# Side-chain choices in a minibinder against YtxJ

The starting design is a 71-residue minibinder that lays its first and third helices against a helix and nearby loops of its target, the bacillithiol system redox-active protein YtxJ from a Flavobacteriales bacterium. All structures and binding changes here are computed predictions, not measurements.

Target sequence: MDWINLNSVEQLAEINEKSKNKTQIIFKHSTRCSVSVFAKRILSDEYSNEIKKNADVYYLDLIAFREISNSIANYYGVVHESPQIIVINNGECTFNASHSDVSFKSALPDSN

Starting binder sequence: NEIRFTPREEAVVTALYALAKARRRDAARGVVRATLAIVEREARELGDERAATFSRQLRLIWKMFLKRLAQ

Computed backbone of the complex, before any changes:
């Protein structure tokens, strides 16, 4: 699975705009947390061409890009967690899940 | 400098991922229990903070494992 790297705050404006026509997903990951690593592997296994057609999936390294992580929490009104998946449609967070609840199945129930 | 994880940590997480794909709950429980016995002893007896951190993370991974199998 090839993630879209989220490495600049300017990308959030692009995500919001794209979310008007295609679901945008942000996966918050800590490279120092085995829970996040396990979650990333689970998501990579779940990833499919069907999910790719229905969403753009971004990867955020929380250790390297704390400012972006803070901007996401503030802008979308979502309490920061790690690991965390955040689903954006029409510029708004429509779903989020953290820790053991992280999955594409929960994030994109209609893409089954 | 650390590559995020020790070889043991990486091996355990990789094994649990494979067992989750295979839906082998009892085997995975065995791996978790055996690993916790070792790392909790290291945390207690050696003051090994990395072992203590990994034991907490492993308990969270086990919860994620169980939720995955319930789906």
């Amino acid at each position: 699975m090839d993630w879209i790297n989220l490495n600049s705050v300017e990308q959030l404006a692009e995500i919001n705009e794209k979310s008007k026509n295609k679901t945008q997903i942000i996966f918050k990951h800590s490279t120092r947390c085995s829970v996040s690593v396990f979650a990333k592997r689970i998501l990579s296994d779940e990833y499919s061409n069907e999910i790719k057609k229905n969403a753009d999936v971004y990867y955020l390294d929380l250790i390297a890009f704390r400012e972006i992580s803070n901007s996401i929490a503030n802008y979308y009104g979502v309490v920061h967690e790690s690991p965390q998946i955040i689903v954006i449609n029409n510029g708004e967070c429509t779903f989020n899940a953290s820790h053991s609840d992280v999955s594409f199945k929960s994030a994109l129930p209609d893409s089954n | 400098n650390e590559i995020r994880f020790t070889p043991r940590e990486e091996a355990v997480v990789t094994a649990l991922y494979a067992l989750a794909k295979a839906r082998r709950r009892d085997a995975a429980r065995g791996v978790v229990r055996a690993t916790l016995a070792i790392v909790e002893r290291e945390a207690r007896e050696l003051g090994d903070e990395r072992a203590a951190t990994f034991s907490r993370q492993l308990r969270l991974i086990w919860k994620m494992f169980l939720k995955r199998l319930a789906q």

The binder's Val13, Tyr17, Ile61 and Met64 surround target Phe38. On one side, binder Phe5, Phe54 and Gln57 meet the start of the target helix around Ser34. On the other, binder Thr14, Tyr17 and Lys21 face the charged target residues Arg41 and Asp45. Each design is compared with the baseline, the best design so far.

## 1. R68K

How does R68K rate as a change to binding?

Result: Most likely harmful, by prediction.

Binder Arg68, in helix 3, rests against target Ile42. Lysine keeps the positive charge but lacks the broad guanidinium group, and this design cannot be placed reliably on the target, so no contacts explain the loss. Arg68 stays.

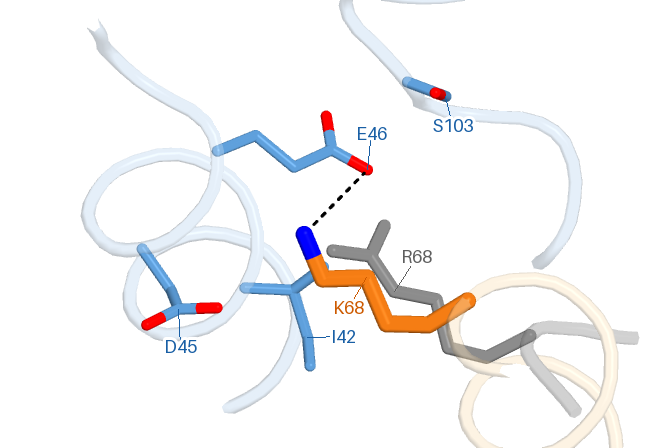
R68K is shown with the old side chain in gray, the new one in orange, and target Ile42, Asp45, Glu46 and Ser103 in blue. These views use one predicted model apiece and draw its polar contacts as dashes; some don't hold up in repeat predictions, and the text doesn't count them.

## 2. Y17F

Y17F: keep or toss, as far as binding goes?

Result: Either; predicted binding is about the same.

Binder Tyr17 lies against target Phe38, Arg41 and Asp45 and hydrogen-bonds to Asp45. Phenylalanine, lacking the hydroxyl, loses that bond and trades target Phe38 for Ile42. The binder's N-terminal loop also rearranges its contacts, which may mask a cost. Tyr17 stays.

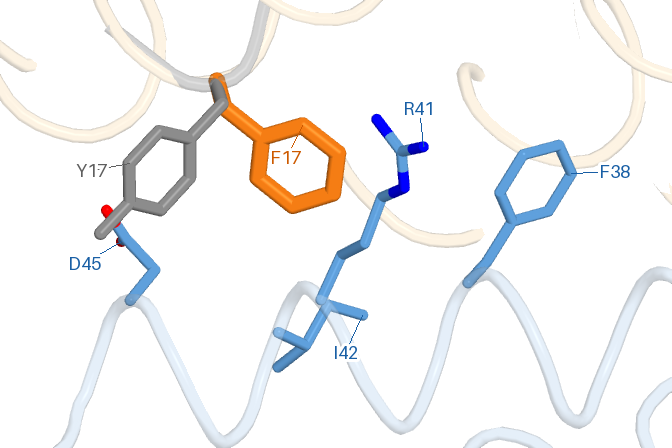
Y17F is shown with target Phe38, Arg41, Ile42 and Asp45, the old binder laid onto the new pose.

## 3. Y17H

Is the Y17H design worse at binding than the baseline?

Result: No, it is predicted to be better.

Histidine keeps tyrosine's contacts with target Phe38, Arg41 and Asp45, including the hydrogen bond. A smaller, more polar ring may suit this partly charged surface, though the contacts alone do not explain the gain. His17 joins the baseline.

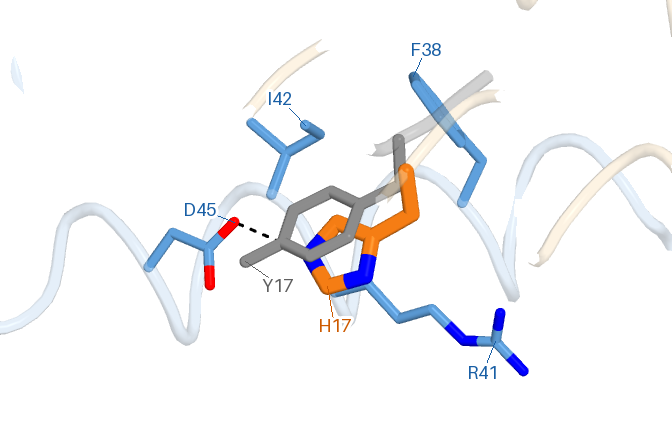
Y17H is shown with target Phe38, Arg41, Ile42 and Asp45.

## 4. Q71Y

Does Q71Y improve binding, or is it a liability?

Result: Neither; it is computed to be neutral.

The binder's last residue, Gln71, touches target Lys105, whereas tyrosine finds no stable partner. The pose shifts: binder Phe5 leaves target Arg32, Cys33 and Ser34, while binder Ile3 picks up target Thr31, Cys33 and Ser34. Gln71 stays.

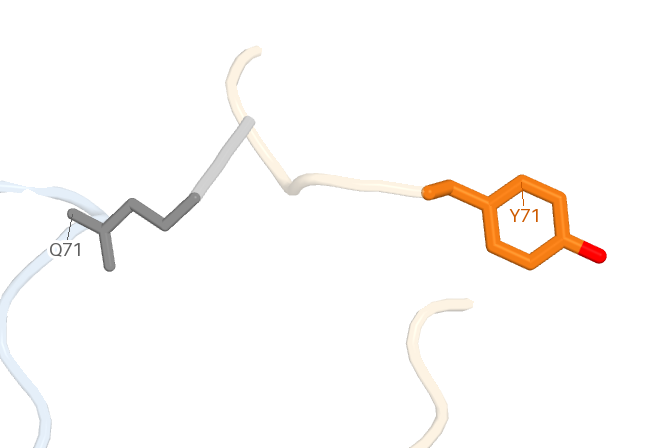
Q71Y is shown with the old binder laid onto the new pose and no target residue near enough to draw.

## 5. I61N

Could I61N give the binder a tighter hold on the target?

Result: No, the predicted hold is far looser.

Binder Ile61 sits against target Ser34, Val35 and Phe38. With asparagine, no dependable binding pose emerges. Burying an amide on this largely nonpolar patch probably costs hydration without restoring the packing. Ile61 stays.

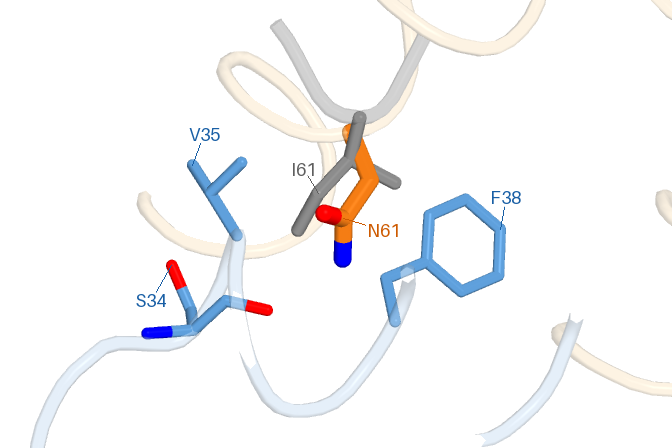
I61N is shown with target Ser34, Val35 and Phe38.

## 6. Q71F

Does Q71F strengthen binding to the target?

Result: No, modelled binding gets weaker.

Like tyrosine, phenylalanine gives up target Lys105, and the pose shifts so that binder Ile3 takes over contacts from Phe5. These matching changes do not explain why only phenylalanine scores worse. Gln71 stays.

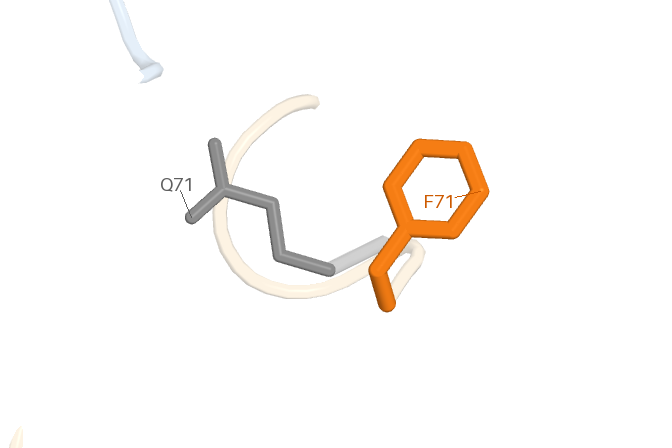
Q71F is shown with the old binder laid onto the new pose and no target residue near enough to draw.

## 7. I61T

How does I61T rate as a change to binding?

Result: Most likely very harmful, by prediction.

Threonine still touches target Phe38, but replaces isoleucine's other packing with hydrogen bonds to target Ser34 and the Val35 backbone. Binder Gln57 also loses its packing there. Polar bonds appear to be a poor exchange for nonpolar contact at this position. Ile61 stays.

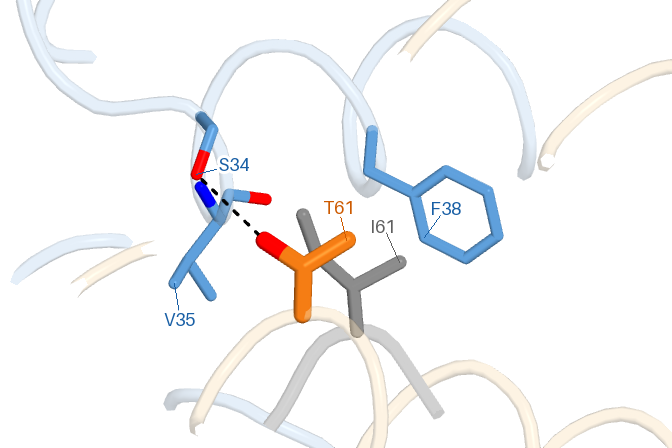
I61T is shown with target Ser34, Val35 and Phe38.

## 8. V13E

V13E: keep or toss?

Result: Toss; predicted binding worsens sharply.

Binder Val13, in helix 1, presses on target Phe38. The glutamate design has no trustworthy placement, plausibly because a negative charge is costly to bury beside a nonpolar ring. Val13 stays.

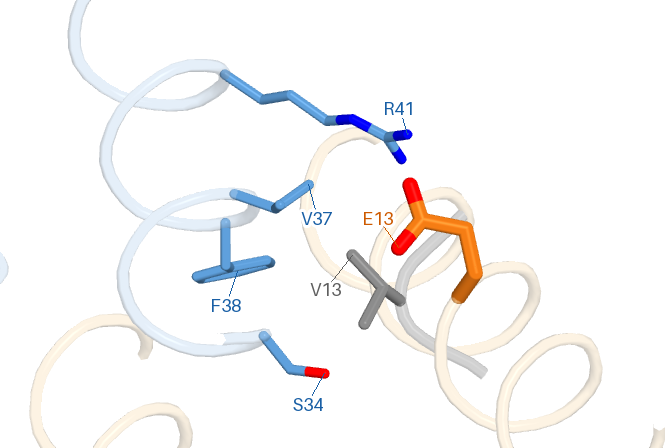
V13E, laid onto the earlier design's pose, is shown with target Ser34, Val37, Phe38 and Arg41.

## 9. R68K

With His17 now present, is the R68K design worse at binding than the baseline?

Result: No, it is predicted to be equivalent.

In this baseline, binder Arg68 touches target Ile42 and forms a salt bridge with Asp45. Lysine keeps Ile42 and pairs with target Glu46 instead, while binder Lys67 gains target Ser100. The contrast with design 1 suggests that this mutation's effect depends on its surroundings. Arg68 stays.

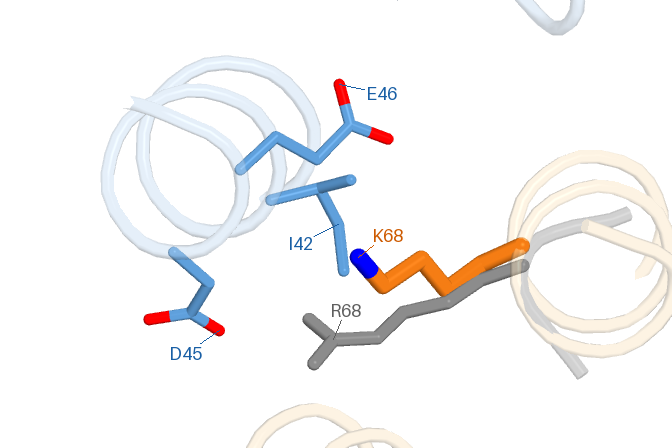
R68K is shown with target Ile42, Asp45 and Glu46.

## 10. Q57E

Does Q57E improve binding, or is it a liability?

Result: It improves predicted binding.

Binder Gln57, in helix 3, hydrogen-bonds to the side chain and backbone of target Ser34 and touches Val35. Glutamate keeps these interactions and adds a negative charge. The exposed backbone NH groups at the start of a helix generally favor such an acceptor, which may explain the gain. Glu57 joins the baseline.

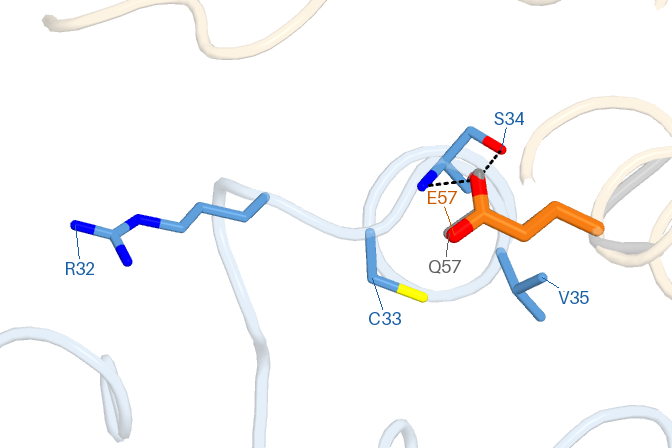
Q57E is shown with target Arg32, Cys33, Ser34 and Val35.

## 11. L60V

Could L60V give the binder a tighter hold?

Result: Yes, a tighter hold is expected.

Binder Leu60, in helix 3, meets only target Val35. Valine also reaches His99 and Ser100 in a target loop, perhaps because its shorter side chain lets the surfaces settle closer. Binder Arg68 loses its salt bridge to target Asp45, but Val60 is carried forward.

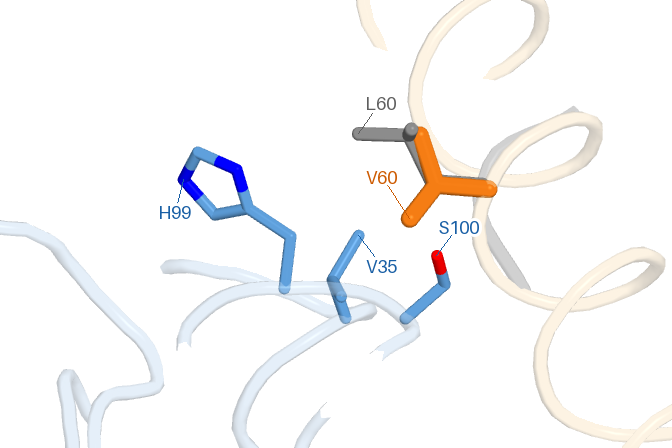
L60V is shown with target Val35, His99 and Ser100.

## 12. F5L

Does F5L strengthen binding?

Result: Yes, it strengthens modelled binding.

Phe5, in the binder's N-terminal loop, covers target Thr31 through Ser34, plus Val37. Leucine keeps Cys33, Ser34 and Val37, while binder Ile3 gains a backbone hydrogen bond to target Thr31 and contact with target Ile63. The smaller side chain may give its neighbor room. Leu5 joins the baseline.

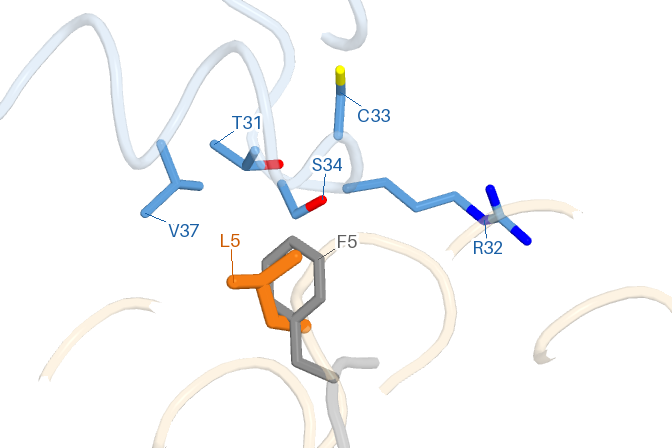
F5L is shown with target Thr31, Arg32, Cys33, Ser34 and Val37.

## 13. L16E

How does L16E rate as a change to binding?

Result: Very harmful, the prediction suggests.

Binder Leu16 only grazes target Phe38, yet glutamate leaves the complex without a reliable pose. Leucine may help seat helix 1 within the binder, a role that a charged residue would fill poorly. Leu16 stays.

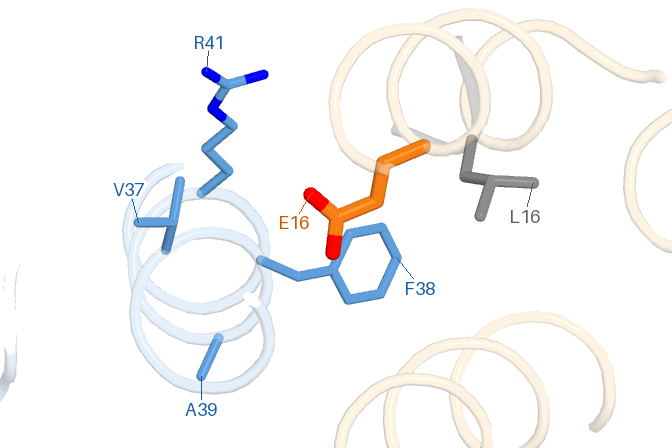
L16E, laid onto the earlier design's pose, is shown with target Val37, Phe38, Ala39 and Arg41.

## 14. K63S

K63S: keep or toss?

Result: Toss; computed binding worsens.

At this helix 3 position, lysine and serine both just brush target Ser100, so the contacts offer no explanation. Serine's lower tendency to form helices is one possible cause. Lys63 stays.

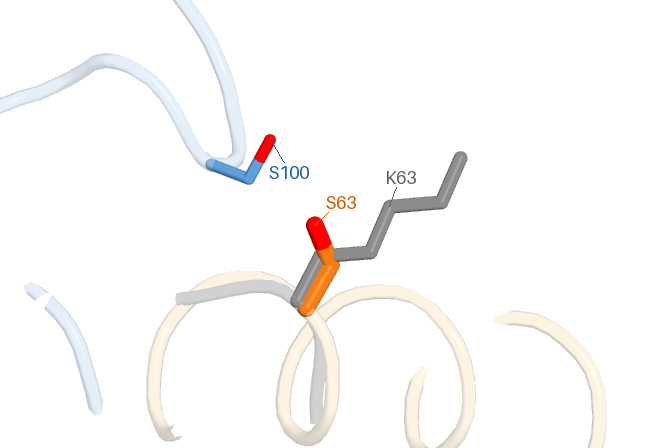
K63S is shown with target Ser100.

## 15. H17N

Is the H17N design worse at binding than the baseline?

Result: Yes, it is predicted to be far worse.

Asparagine keeps histidine's contacts with target Phe38 and Arg41 but loses Asp45, hydrogen bond included. Binder Ile3 and Val60 also lose target Ile63 and His99, respectively. Polarity alone seems unable to replace the ring's shape and reach. His17 stays.

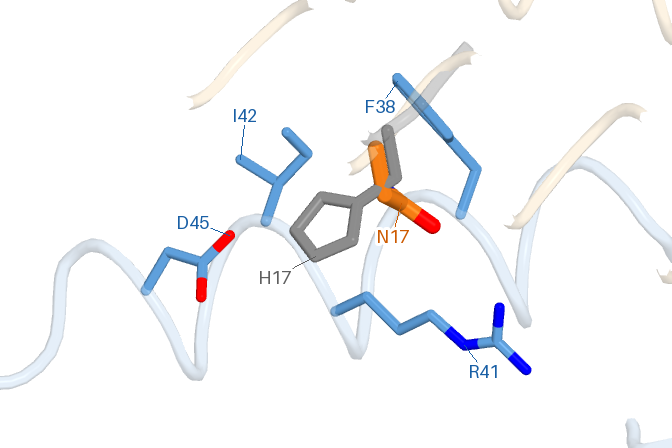
H17N is shown with target Phe38, Arg41, Ile42 and Asp45.

## 16. I61V

Does I61V improve binding, or is it a liability?

Result: Neither; the prediction is neutral.

Valine preserves isoleucine's contacts with target Ser34, Val35 and Phe38. It has nearly the shape of threonine, which fares far worse on an earlier baseline, so nonpolar character seems to matter more here than exact size. Ile61 stays.

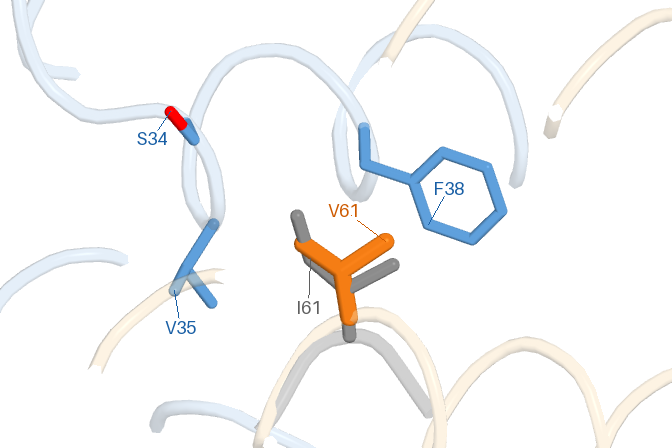
I61V is shown with target Ser34, Val35 and Phe38.

## 17. L16W

Could L16W give the binder a tighter hold?

Result: No, a much looser hold is expected.

Tryptophan, like leucine, hardly reaches target Phe38. Binder Lys21 gains a salt bridge to target Asp45, but binder Ile3 loses target Thr31 and Ile63. The bulky ring may disturb the binder's own packing, consistent with a structural role for leucine. Leu16 stays.

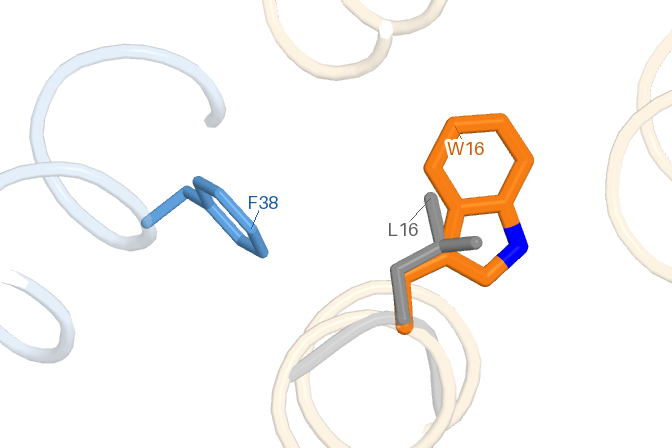
L16W is shown with target Phe38.

## 18. H17G

Does H17G strengthen binding?

Result: No, predicted binding gets weaker.

Glycine removes the ring and its hydrogen bond, leaving only faint contact with target Phe38, Arg41 and Asp45. New contacts, such as binder Val13 with target Val37, may soften the loss, but it is unclear why glycine costs less than asparagine. His17 stays.

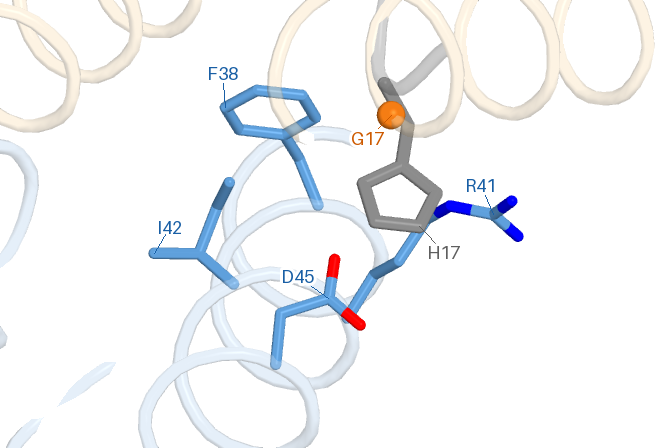
H17G is shown with target Phe38, Arg41, Ile42 and Asp45.

## What this target wants from a binder

Design 12 ranks best in the series. It carries F5L, Y17H, Q57E and L60V, has a confidently modelled interface, and is predicted to bind far better than the start.

Final binder sequence: NEIRLTPREEAVVTALHALAKARRRDAARGVVRATLAIVEREARELGDERAATFSRELRVIWKMFLKRLAQ

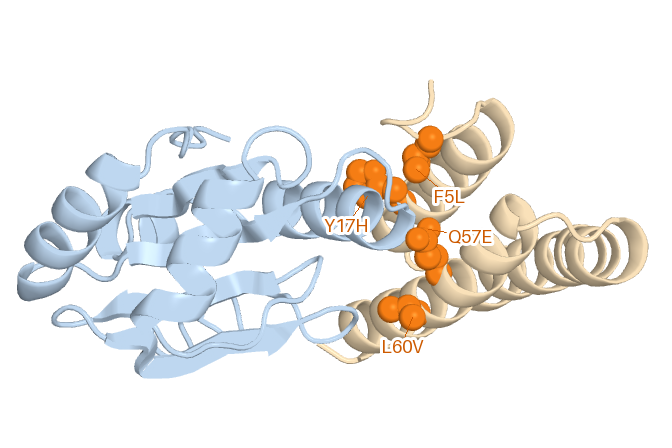
The final complex is shown with the target in pale blue, the binder in pale orange, and side chains that differ from the start as orange spheres.

The predictions favor a nonpolar center around target Val35 and Phe38, supplied by binder Val13, Met64 (not varied here) and isoleucine or valine at 61. Beside it, they prefer the compact binder residues Val60, against the target's His99 loop, and Leu5, near target Cys33, over their larger counterparts.

At the polar edges, they favor binder Glu57 accepting hydrogen bonds from target Ser34, and binder His17 spanning target Phe38, Arg41 and Asp45. Binder Thr14 hydrogen-bonds to target Arg41, while the binder's positive Lys67 and Arg68 face target Asp101 and Asp45.

The predictions argue against polar residues at binder position 61, negative charge at 13 or 16, tryptophan at 16, serine at 63 and loss of the ring at 17. Lysine at 68 and the aromatics tried at 71 are neutral at best. Even binder residues that scarcely meet the target, such as Leu16 and Lys63, are predicted to be worth keeping.